Interviewer: A methionine at the end of a target helix sits among the antibody's aromatic side chains in the starting model. The target is a DUF2285 domain-containing protein from an unclassified Mesorhizobium, and the binder is an Fv.

Target: MEEEAWIDNETPELAEVTPYDVAHFQTYAVLLMSEAMGLDWRKVARAILNIDAERQPERARRAWTSHLARARWLATSGCGQLQSDRLQ

Starting design: VH: QVQLVQSGAEVKKPGASVKVSCKASGYTFKYNFYHWVRQAPGQGLEWMGYIFTKGGLTNYHQNFKDRVTMTRDTSISTAYMELSRLRSDDTAVYYCARMPLNLLVLFKFDPWGQGTTVTVSS VL: DIVMSQSPSSLSASVGDRVTITCKSSQSLFLSPLGANLLAWYQQKPGKSPKLLIYWASRRASGVPDRFSGSGSGTDFTLTISSLQPEDFATYYCQQSLYPPTFGQGTKLEIK

This is the structural model for those sequences.
Amino acid sequence: MEEEAWIDNETPELAEVTPYDVAHFQTYAVLLMSEAMGLDWRKVARAILNIDAERQPERARRAWTSHLARARWLATSGCGQLQSDRLQ
Amino acid sequence: QVQLVQSGAEVKKPGASVKVSCKASGYTFKYNFYHWVRQAPGQGLEWMGYIFTKGGLTNYHQNFKDRVTMTRDTSISTAYMELSRLRSDDTAVYYCARMPLNLLVLFKFDPWGQGTTVTVSS
Amino acid sequence: DIVMSQSPSSLSASVGDRVTITCKSSQSLFLSPLGANLLAWYQQKPGKSPKLLIYWASRRASGVPDRFSGSGSGTDFTLTISSLQPEDFATYYCQQSLYPPTFGQGTKLEIK
């Protein structure tokens, strides 16, 4: 896999798709699927957010919560922007 | 274009194990779910489990949980399914299928591998 | 596990006919974060792997002819072939993608 962008502790809370969002498109997809797919959020946090929830529980919780909220926004309200920007 | 190419047909005796490979070609092995589905002769499709390639995270259907292991080798873009303690009713075609990580098309299985026939007989 | 029941188990139809196949799930397939029903339809010809036709109940996969359409929501879903072609003889399966994924038992379509 190519080198990934930095994972912030919290996502942008903007009403527009940001460069950070584009760089983390797959991360958001995993977060949305993980609940429906039966994955343990702590294992997902380690694999996708690069955060050890045992060593850094507050950082893991913040990153998980903010990125999941952003992913839900992207999947619902932000979808039109993604298609308009021709993101794939 | 993404293609999934599976290993060749296998003939096994009861009690043995089989390991089927599924090689992805094209641009997208990383950050995918690879599902394994089997089909006994004349029967329908039966889901066995998946592996998520980032981190090697797996979930198995309860019916196979004690006998199946799914792994991957990202350096050669290959997913594996190993089924142990084979019985005659494990005779089936075994398929791998990709579920891509794309917010716009989540939860679809596309493409499928060509299938691997595993025959278990005395 | 969510049970998927297809109807009919088999049918025969002529080229040009409109064909419908139904699929009923034991639980709702609606996933609210996505606003989508996680139901797919596959076509499988003898000796071949399944081919995706429809996902999210009504979206056609790339390269699938317009004569194939999907509809339905919640627990009741339909695959329609508006004008049957000779190449459409196959077995059709519905599949739900909630955990764990399950398939209907199949519908064999024969063309006369």
């Amino acid at each position: 896999m190519e080198e990934e962008a930095w994972i912030d502790n919290e996502t942008p809370e903007l009403a527009e798709v940001t460069p950070y969002d584009v760089a983390h498109f797959q991360t958001y997809a995993v977060l949305l699927m993980s609940e429906a797919m039966g994955l343990d959020w702590r294992k997902v946090a380690r694999a996708i957010l690069n955060i050890d929830a045992e060593r850094q529980p507050e950082r893991a919780r913040r990153a998980w919560t903010s990125h999941l909220a952003r992913a839900r926004w992207l999947a619902t309200s932000g979808c039109g922007q993604l298609q308009s920007d021709r993101l794939q | 274009q993404v293609q999934l190419v599976q290993s060749g047909a296998e003939v096994k005796k009861p009690g043995a194990s089989v390991k089927v490979s599924c090689k992805a070609s094209g641009y997208t092995f990383k950050y995918n779910f690879y599902h394994w589905v089997r089909q006994a002769p004349g029967q329908g499709l039966e889901w066995m489990g998946y592996i998520f390639t980032k981190g090697g995270l797996t979930n198995y259907h309860q019916n196979f949980k004690d006998r199946v292991t799914m792994t991957r080798d990202t350096s050669i873009s290959t997913a594996y399914m190993e089924l142990s303690r084979l019985r005659s009713d494990d005779t089936a075609v075994y398929y791998c299928a990709r579920m891509p990580l794309n917010l716009l098309v989540l939860f679809k299985f596309d493409p499928w591998g060509q299938g691997t026939t595993v025959t278990v007989s005395s | 596990d969510i049970v998927m029941s297809q109807s009919p188990s088999s049918l025969s139809a002529s080229v040009g006919d409109r064909v419908t196949i139904t699929c009923k799930s034991s639980q709702s397939l609606f996933l609210s974060p996505l606003g989508a029903n996680l139901l797919a339809w596959y076509q499988q010809k003898p000796g071949k792997s399944p081919k995706l036709l429809i996902y999210w109940a009504s979206r056609r996969a790339s390269g699938v002819p317009d004569r194939f359409s999907g509809s339905g929501s919640g627990t009741d879903f339909t695959l329609t072939i508006s004008s049957l072609q000779p190449e459409d003889f196959a077995t059709y399966y519905c599949q739900q993608s909630l955990y764990p994924p399950t398939f209907g038992q199949g519908t064999k379509l024969e063309i006369k």

How are its variants compared?

Designer: Every structure is predicted, and every outcome comes from comparing modelled interfaces, so nothing is measured. Each trial modifies the running best and is judged against it. H: and L: mark the heavy and light chains, each numbered sequentially. Target residues, like that methionine, Met37, have no prefix.

Interviewer: What do H:p.Lys30Leu and H:p.Leu106Val do?

Designer: Predicted binding is essentially unchanged, so the start stays. H:Lys30 in CDR-H1 only grazes Glu2, and leucine finds no steady partner. In CDR-H3, the shorter H:Val106 keeps Met33 but loses Ala29.

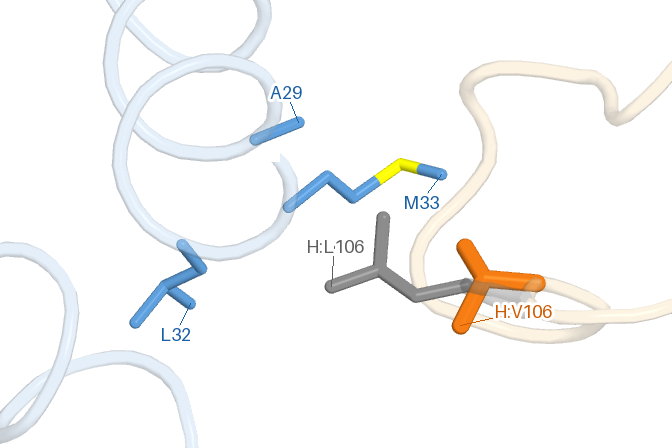
H:p.Leu106Val beside Ala29, Leu32 and Met33, with the old side chain gray, the new one orange and target residues blue. Here and below, any dashes link polar atoms that lie close in one sampled model; the text counts only contacts that most of the models share.

Interviewer: And H:p.Lys30Phe, H:p.Tyr50Leu and H:p.Leu104Glu?

Designer: They rank about level and are not kept. H:Phe30 remains peripheral. In CDR-H2, H:Leu50 still touches Met37 but loses Leu39 and tyrosine's hydrogen bond to the Met37 backbone. H:Glu104 in CDR-H3 gains a hydrogen bond to Gln83, so gains may offset losses.

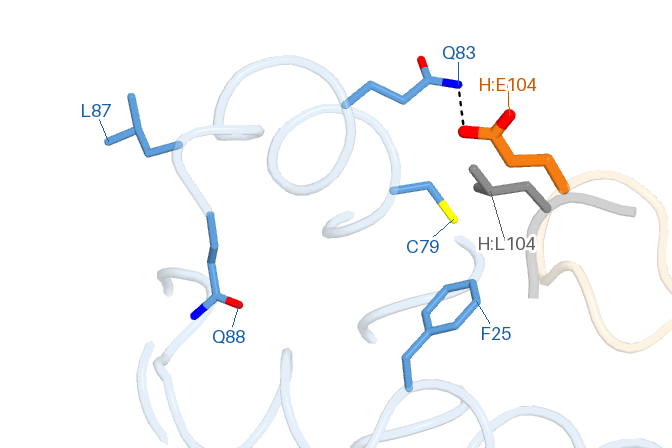
H:p.Leu104Glu with target Cys79, Gln83 and Leu87.

Interviewer: What about H:p.Lys30Ile with H:p.Leu103Val?

Designer: That variant ranks lower. H:Leu103 in CDR-H3 lies against Phe25, Tyr28 and Ala29. Valine may be too short for that hydrophobic patch, but the new placement is uncertain and neither mutation is isolated.

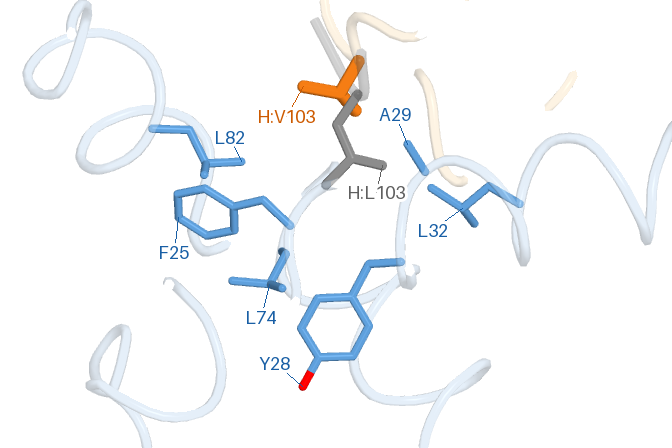
H:p.Leu103Val with target Phe25, Tyr28 and Ala29.

Interviewer: How do L:p.Leu31Ile and L:p.Tyr99Glu fare?

Designer: Predicted binding is much weaker. L:Leu31 in CDR-L1 only brushes Ala36, while L:Tyr99 in CDR-L3 covers Met37. A charge plausibly suits that nonpolar neighbor poorly, though no reliable geometry emerges for the pair.

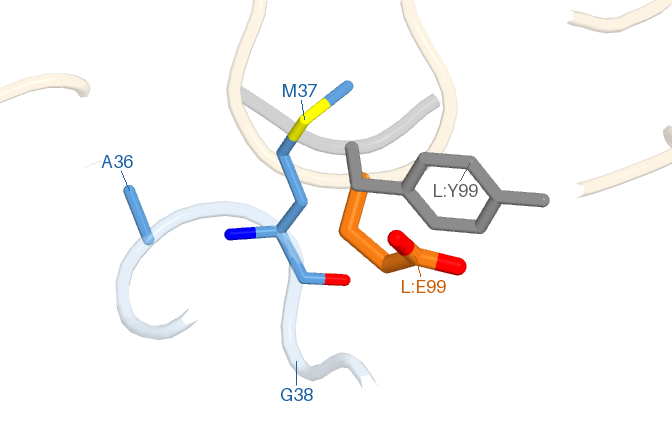
L:p.Tyr99Glu with target Ala36, Met37 and Gly38.

Interviewer: And H:p.Asn102Leu alone?

Designer: The calculation disfavors it. This CDR-H3 asparagine makes only glancing contact with Ala29, and the variant cannot be placed with confidence, so the contacts leave the loss unexplained.

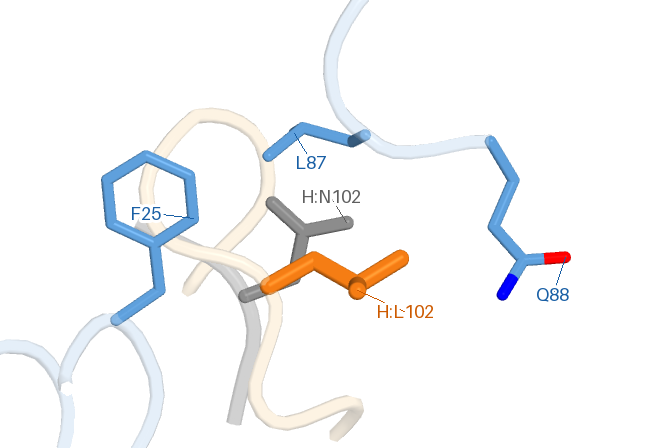
H:p.Asn102Leu with target Phe25, Leu87 and Gln88.

Interviewer: What happens with H:p.Asn102Phe and L:p.Tyr99Leu?

Designer: It is a far poorer predicted binder, again with an uncertain structure. Both trials replacing L:Tyr99 fall sharply, suggesting that even a hydrophobic leucine cannot stand in for tyrosine against Met37. Each includes another mutation, however.

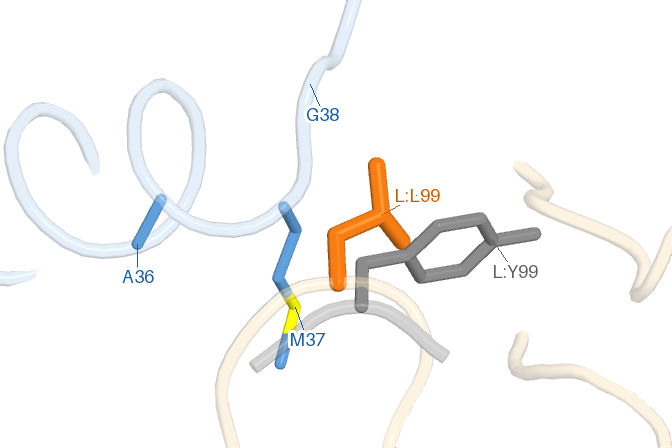
L:p.Tyr99Leu with target Ala36, Met37 and Gly38.

Interviewer: How about H:p.Tyr31Asn with L:p.Pro33Ser?

Designer: The ranking hardly moves, and the start remains the running best. In CDR-H1, H:Asn31 trades tyrosine's packing and its hydrogen bond to Glu4 for a hydrogen bond to Gln26. In CDR-L1, L:Ser33 meets Arg72 as proline does.

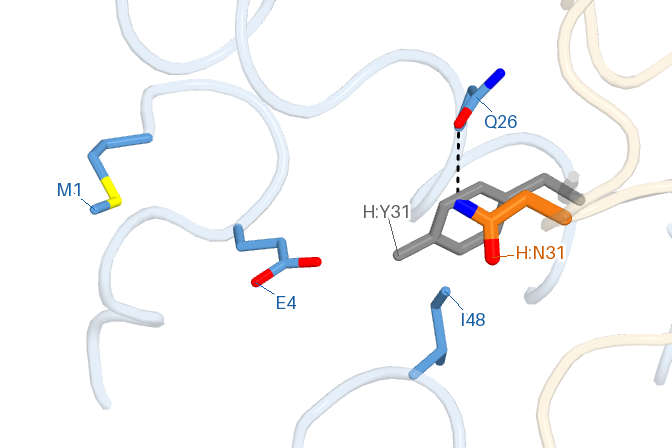
H:p.Tyr31Asn with target Glu4, Gln26 and Ile48.

Interviewer: What does L:p.Leu98Phe do?

Designer: Predicted binding is improved, and this becomes the running best. The CDR-L3 leucine scarcely reaches Ala36, whereas phenylalanine rests against it. Alanine's small side chain probably leaves room that the larger ring fills.

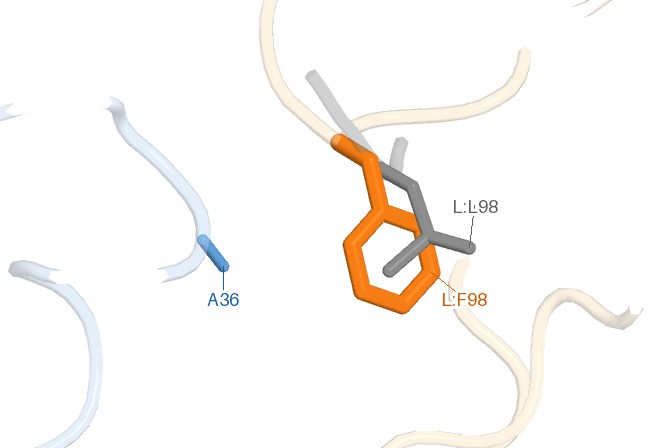
L:p.Leu98Phe with target Ala36.

Interviewer: And H:p.Lys54Asn?

Designer: Predicted binding is reduced. In the running best, this CDR-H2 lysine forms a salt bridge with Glu4 and leans on Ala47. Asparagine holds neither, presumably because it lacks the charge and reach.

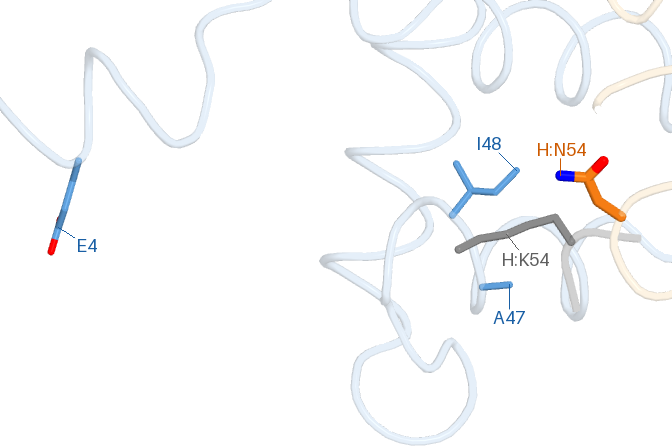
H:p.Lys54Asn with target Glu4, Ala47 and Ile48.

Interviewer: What about H:p.Tyr31Thr with H:p.Lys54Leu?

Designer: The pair ranks lower. H:Thr31 keeps contact with Gln26 and adds a hydrogen bond, while H:Leu54 meets Ala47 and Ile48 but forfeits the salt bridge. Taken with the asparagine result, this suggests that packing alone does not replace lysine's charge.

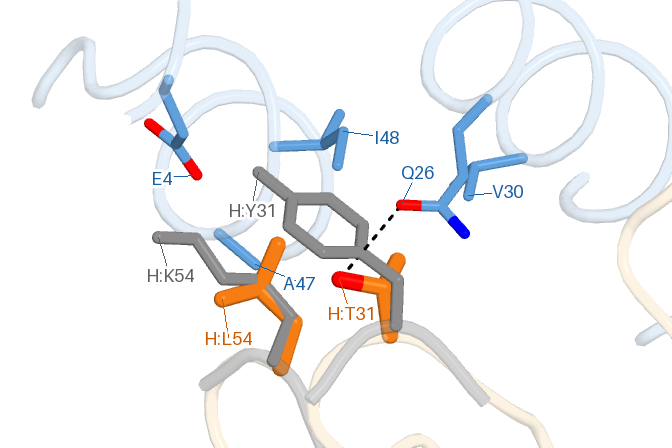
H:p.Tyr31Thr and H:p.Lys54Leu with target Glu4, Gln26, Ala47 and Ile48.

Interviewer: How does H:p.Met99Gln fare?

Designer: It is a poorer predicted binder. H:Met99 in CDR-H3 spans Met33 and Met37, and glutamine retains only Met37. Although similar in length, its polar side chain seems ill suited to this greasy surface.

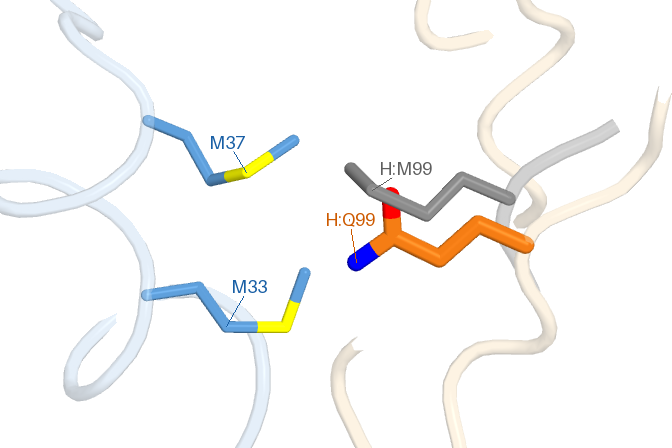
H:p.Met99Gln with target Met33 and Met37.

Interviewer: And H:p.Leu57Ile, L:p.Leu31Phe and L:p.Pro33Gly?

Designer: The calculation favors them, and all are carried forward. H:Ile57 in CDR-H2 keeps Leu39 and Lys43. L:Phe31 reaches Glu35 and Ala36, where leucine has no lasting contact, while L:Gly33 loosens the contact with Arg72. The added ring is a plausible contributor, but the effects cannot be separated.

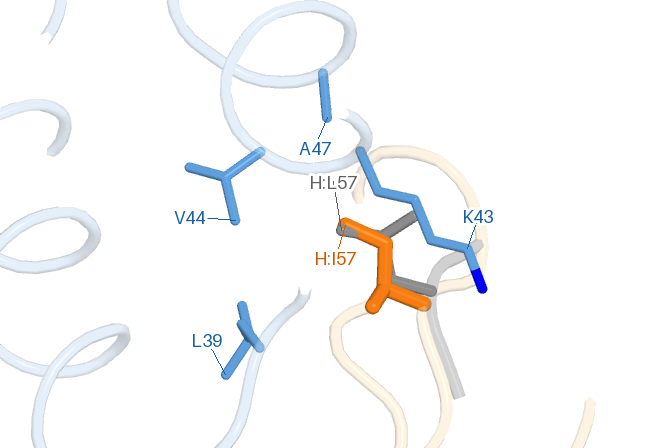
H:p.Leu57Ile with target Leu39, Lys43, Val44 and Ala47.

Interviewer: What comes of H:p.Phe33Val, H:p.Phe52Asn and H:p.Asn102Tyr?

Designer: Predicted binding is about the same, so none is kept. H:Val33 in CDR-H1 holds Met33 but loses Leu39, and H:Asn52 in CDR-H2 now only skims Val30. H:Tyr102 stays marginal, so bulk there is not always costly. New contacts elsewhere, including H:Trp47 with Met37, may compensate.

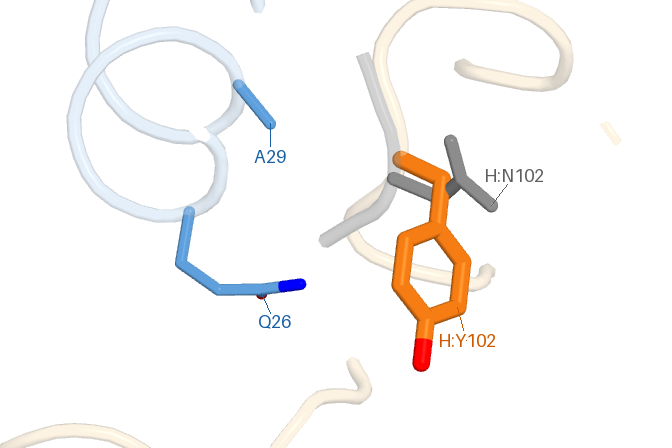
H:p.Asn102Tyr with target Gln26 and Ala29.

Interviewer: And H:p.Phe52Leu?

Designer: It ranks higher and becomes the running best. Both side chains touch Val30, so that contact does not explain it. The smaller leucine may let its neighbors settle: H:Phe33 gains Met37, H:Leu101 gains Ala29 and H:Leu104 gains Gln83, although other contacts are lost.

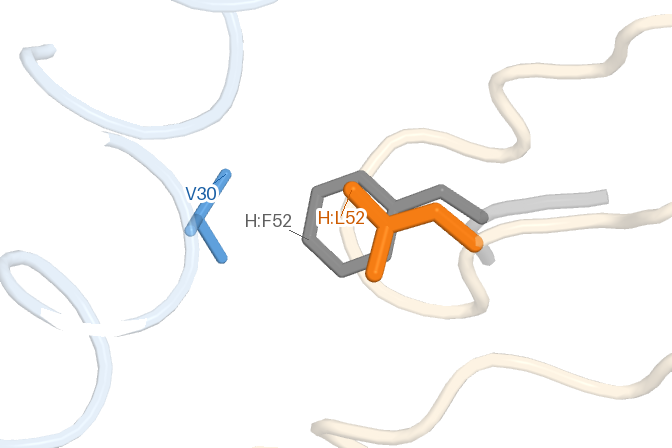
H:p.Phe52Leu with target Val30.

Interviewer: What about H:p.Ile57Thr with H:p.Leu104Val?

Designer: Predicted binding is greatly reduced. H:Thr57 keeps Leu39 but loses Lys43 and Val44, while H:Val104 shifts from Gln83 to Cys79 and Ser84. A small polar residue probably covers the Val44 patch poorly, though either mutation could be responsible.

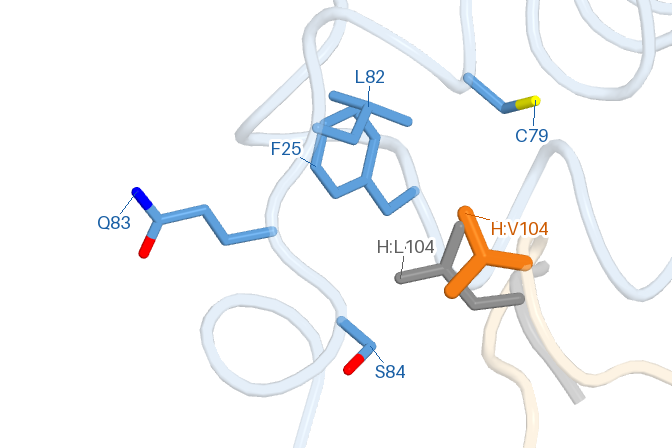
H:p.Leu104Val with target Cys79, Gln83 and Ser84.

Interviewer: How do H:p.Phe33Leu and H:p.Ile57Leu fare?

Designer: Predicted binding is stronger, and both are kept. H:Leu33 retains Met33 while giving up Met37 and Leu39. H:Leu57, the starting residue again, adds Ala47 to isoleucine's contacts. Nearby, the backbones of H:Lys30 and H:Tyr31 gain hydrogen bonds to Gln26. CDR-H1 may be seated more closely, but neither mutation earns sole credit.

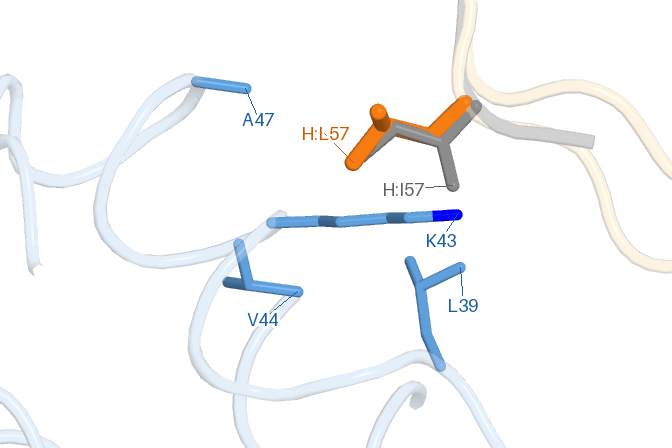
H:p.Ile57Leu with target Leu39, Lys43, Val44 and Ala47.

Interviewer: Which design ranks highest overall?

Designer: That one, a far better predicted binder than the start, with a confidently modelled interface. It carries H:p.Phe33Leu, H:p.Phe52Leu, L:p.Leu31Phe, L:p.Pro33Gly and L:p.Leu98Phe.

Final design: VH: QVQLVQSGAEVKKPGASVKVSCKASGYTFKYNLYHWVRQAPGQGLEWMGYILTKGGLTNYHQNFKDRVTMTRDTSISTAYMELSRLRSDDTAVYYCARMPLNLLVLFKFDPWGQGTTVTVSS VL: DIVMSQSPSSLSASVGDRVTITCKSSQSLFFSGLGANLLAWYQQKPGKSPKLLIYWASRRASGVPDRFSGSGSGTDFTLTISSLQPEDFATYYCQQSFYPPTFGQGTKLEIK

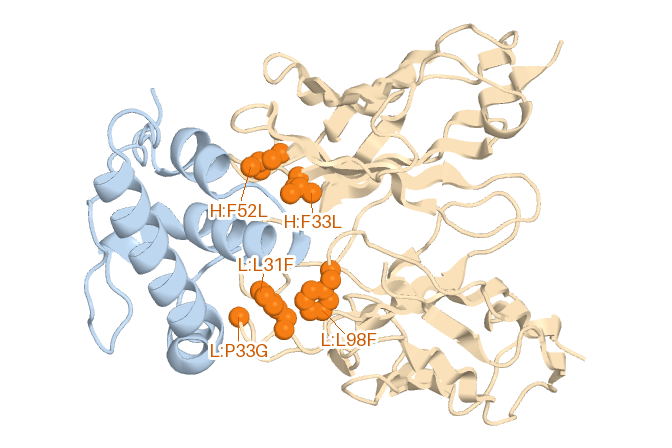
The whole final complex, with the target pale blue, the binder pale orange and side chains that differ from the start as orange spheres.

Interviewer: So what does this target want from a binder?

Designer: The predictions favor hydrophobic cover along the helix from Phe25 to Met37. H:Met99, H:Phe107, H:Tyr50 and L:Tyr99 surround Met37, with H:Tyr50 and H:Asn59 hydrogen bonding to its backbone, while H:Leu103 and H:Leu106 cover the Ala29 region.

The preferred size depends on location. Beside Ala36, the calculation favors phenylalanine at L:98 and possibly L:31. Against Val30 it prefers leucine at H:52, and the best combination also has leucines at H:33 and H:57. Lysine is favored at H:54, perhaps for its charge, although the Glu4 salt bridge does not appear in every model.

The predictions argue against glutamine at H:99, asparagine at H:54 and leucine at H:102. With less certainty, because those mutations come in pairs, they also discourage replacing L:Tyr99, shortening H:Leu103 or putting a small polar side chain at H:57.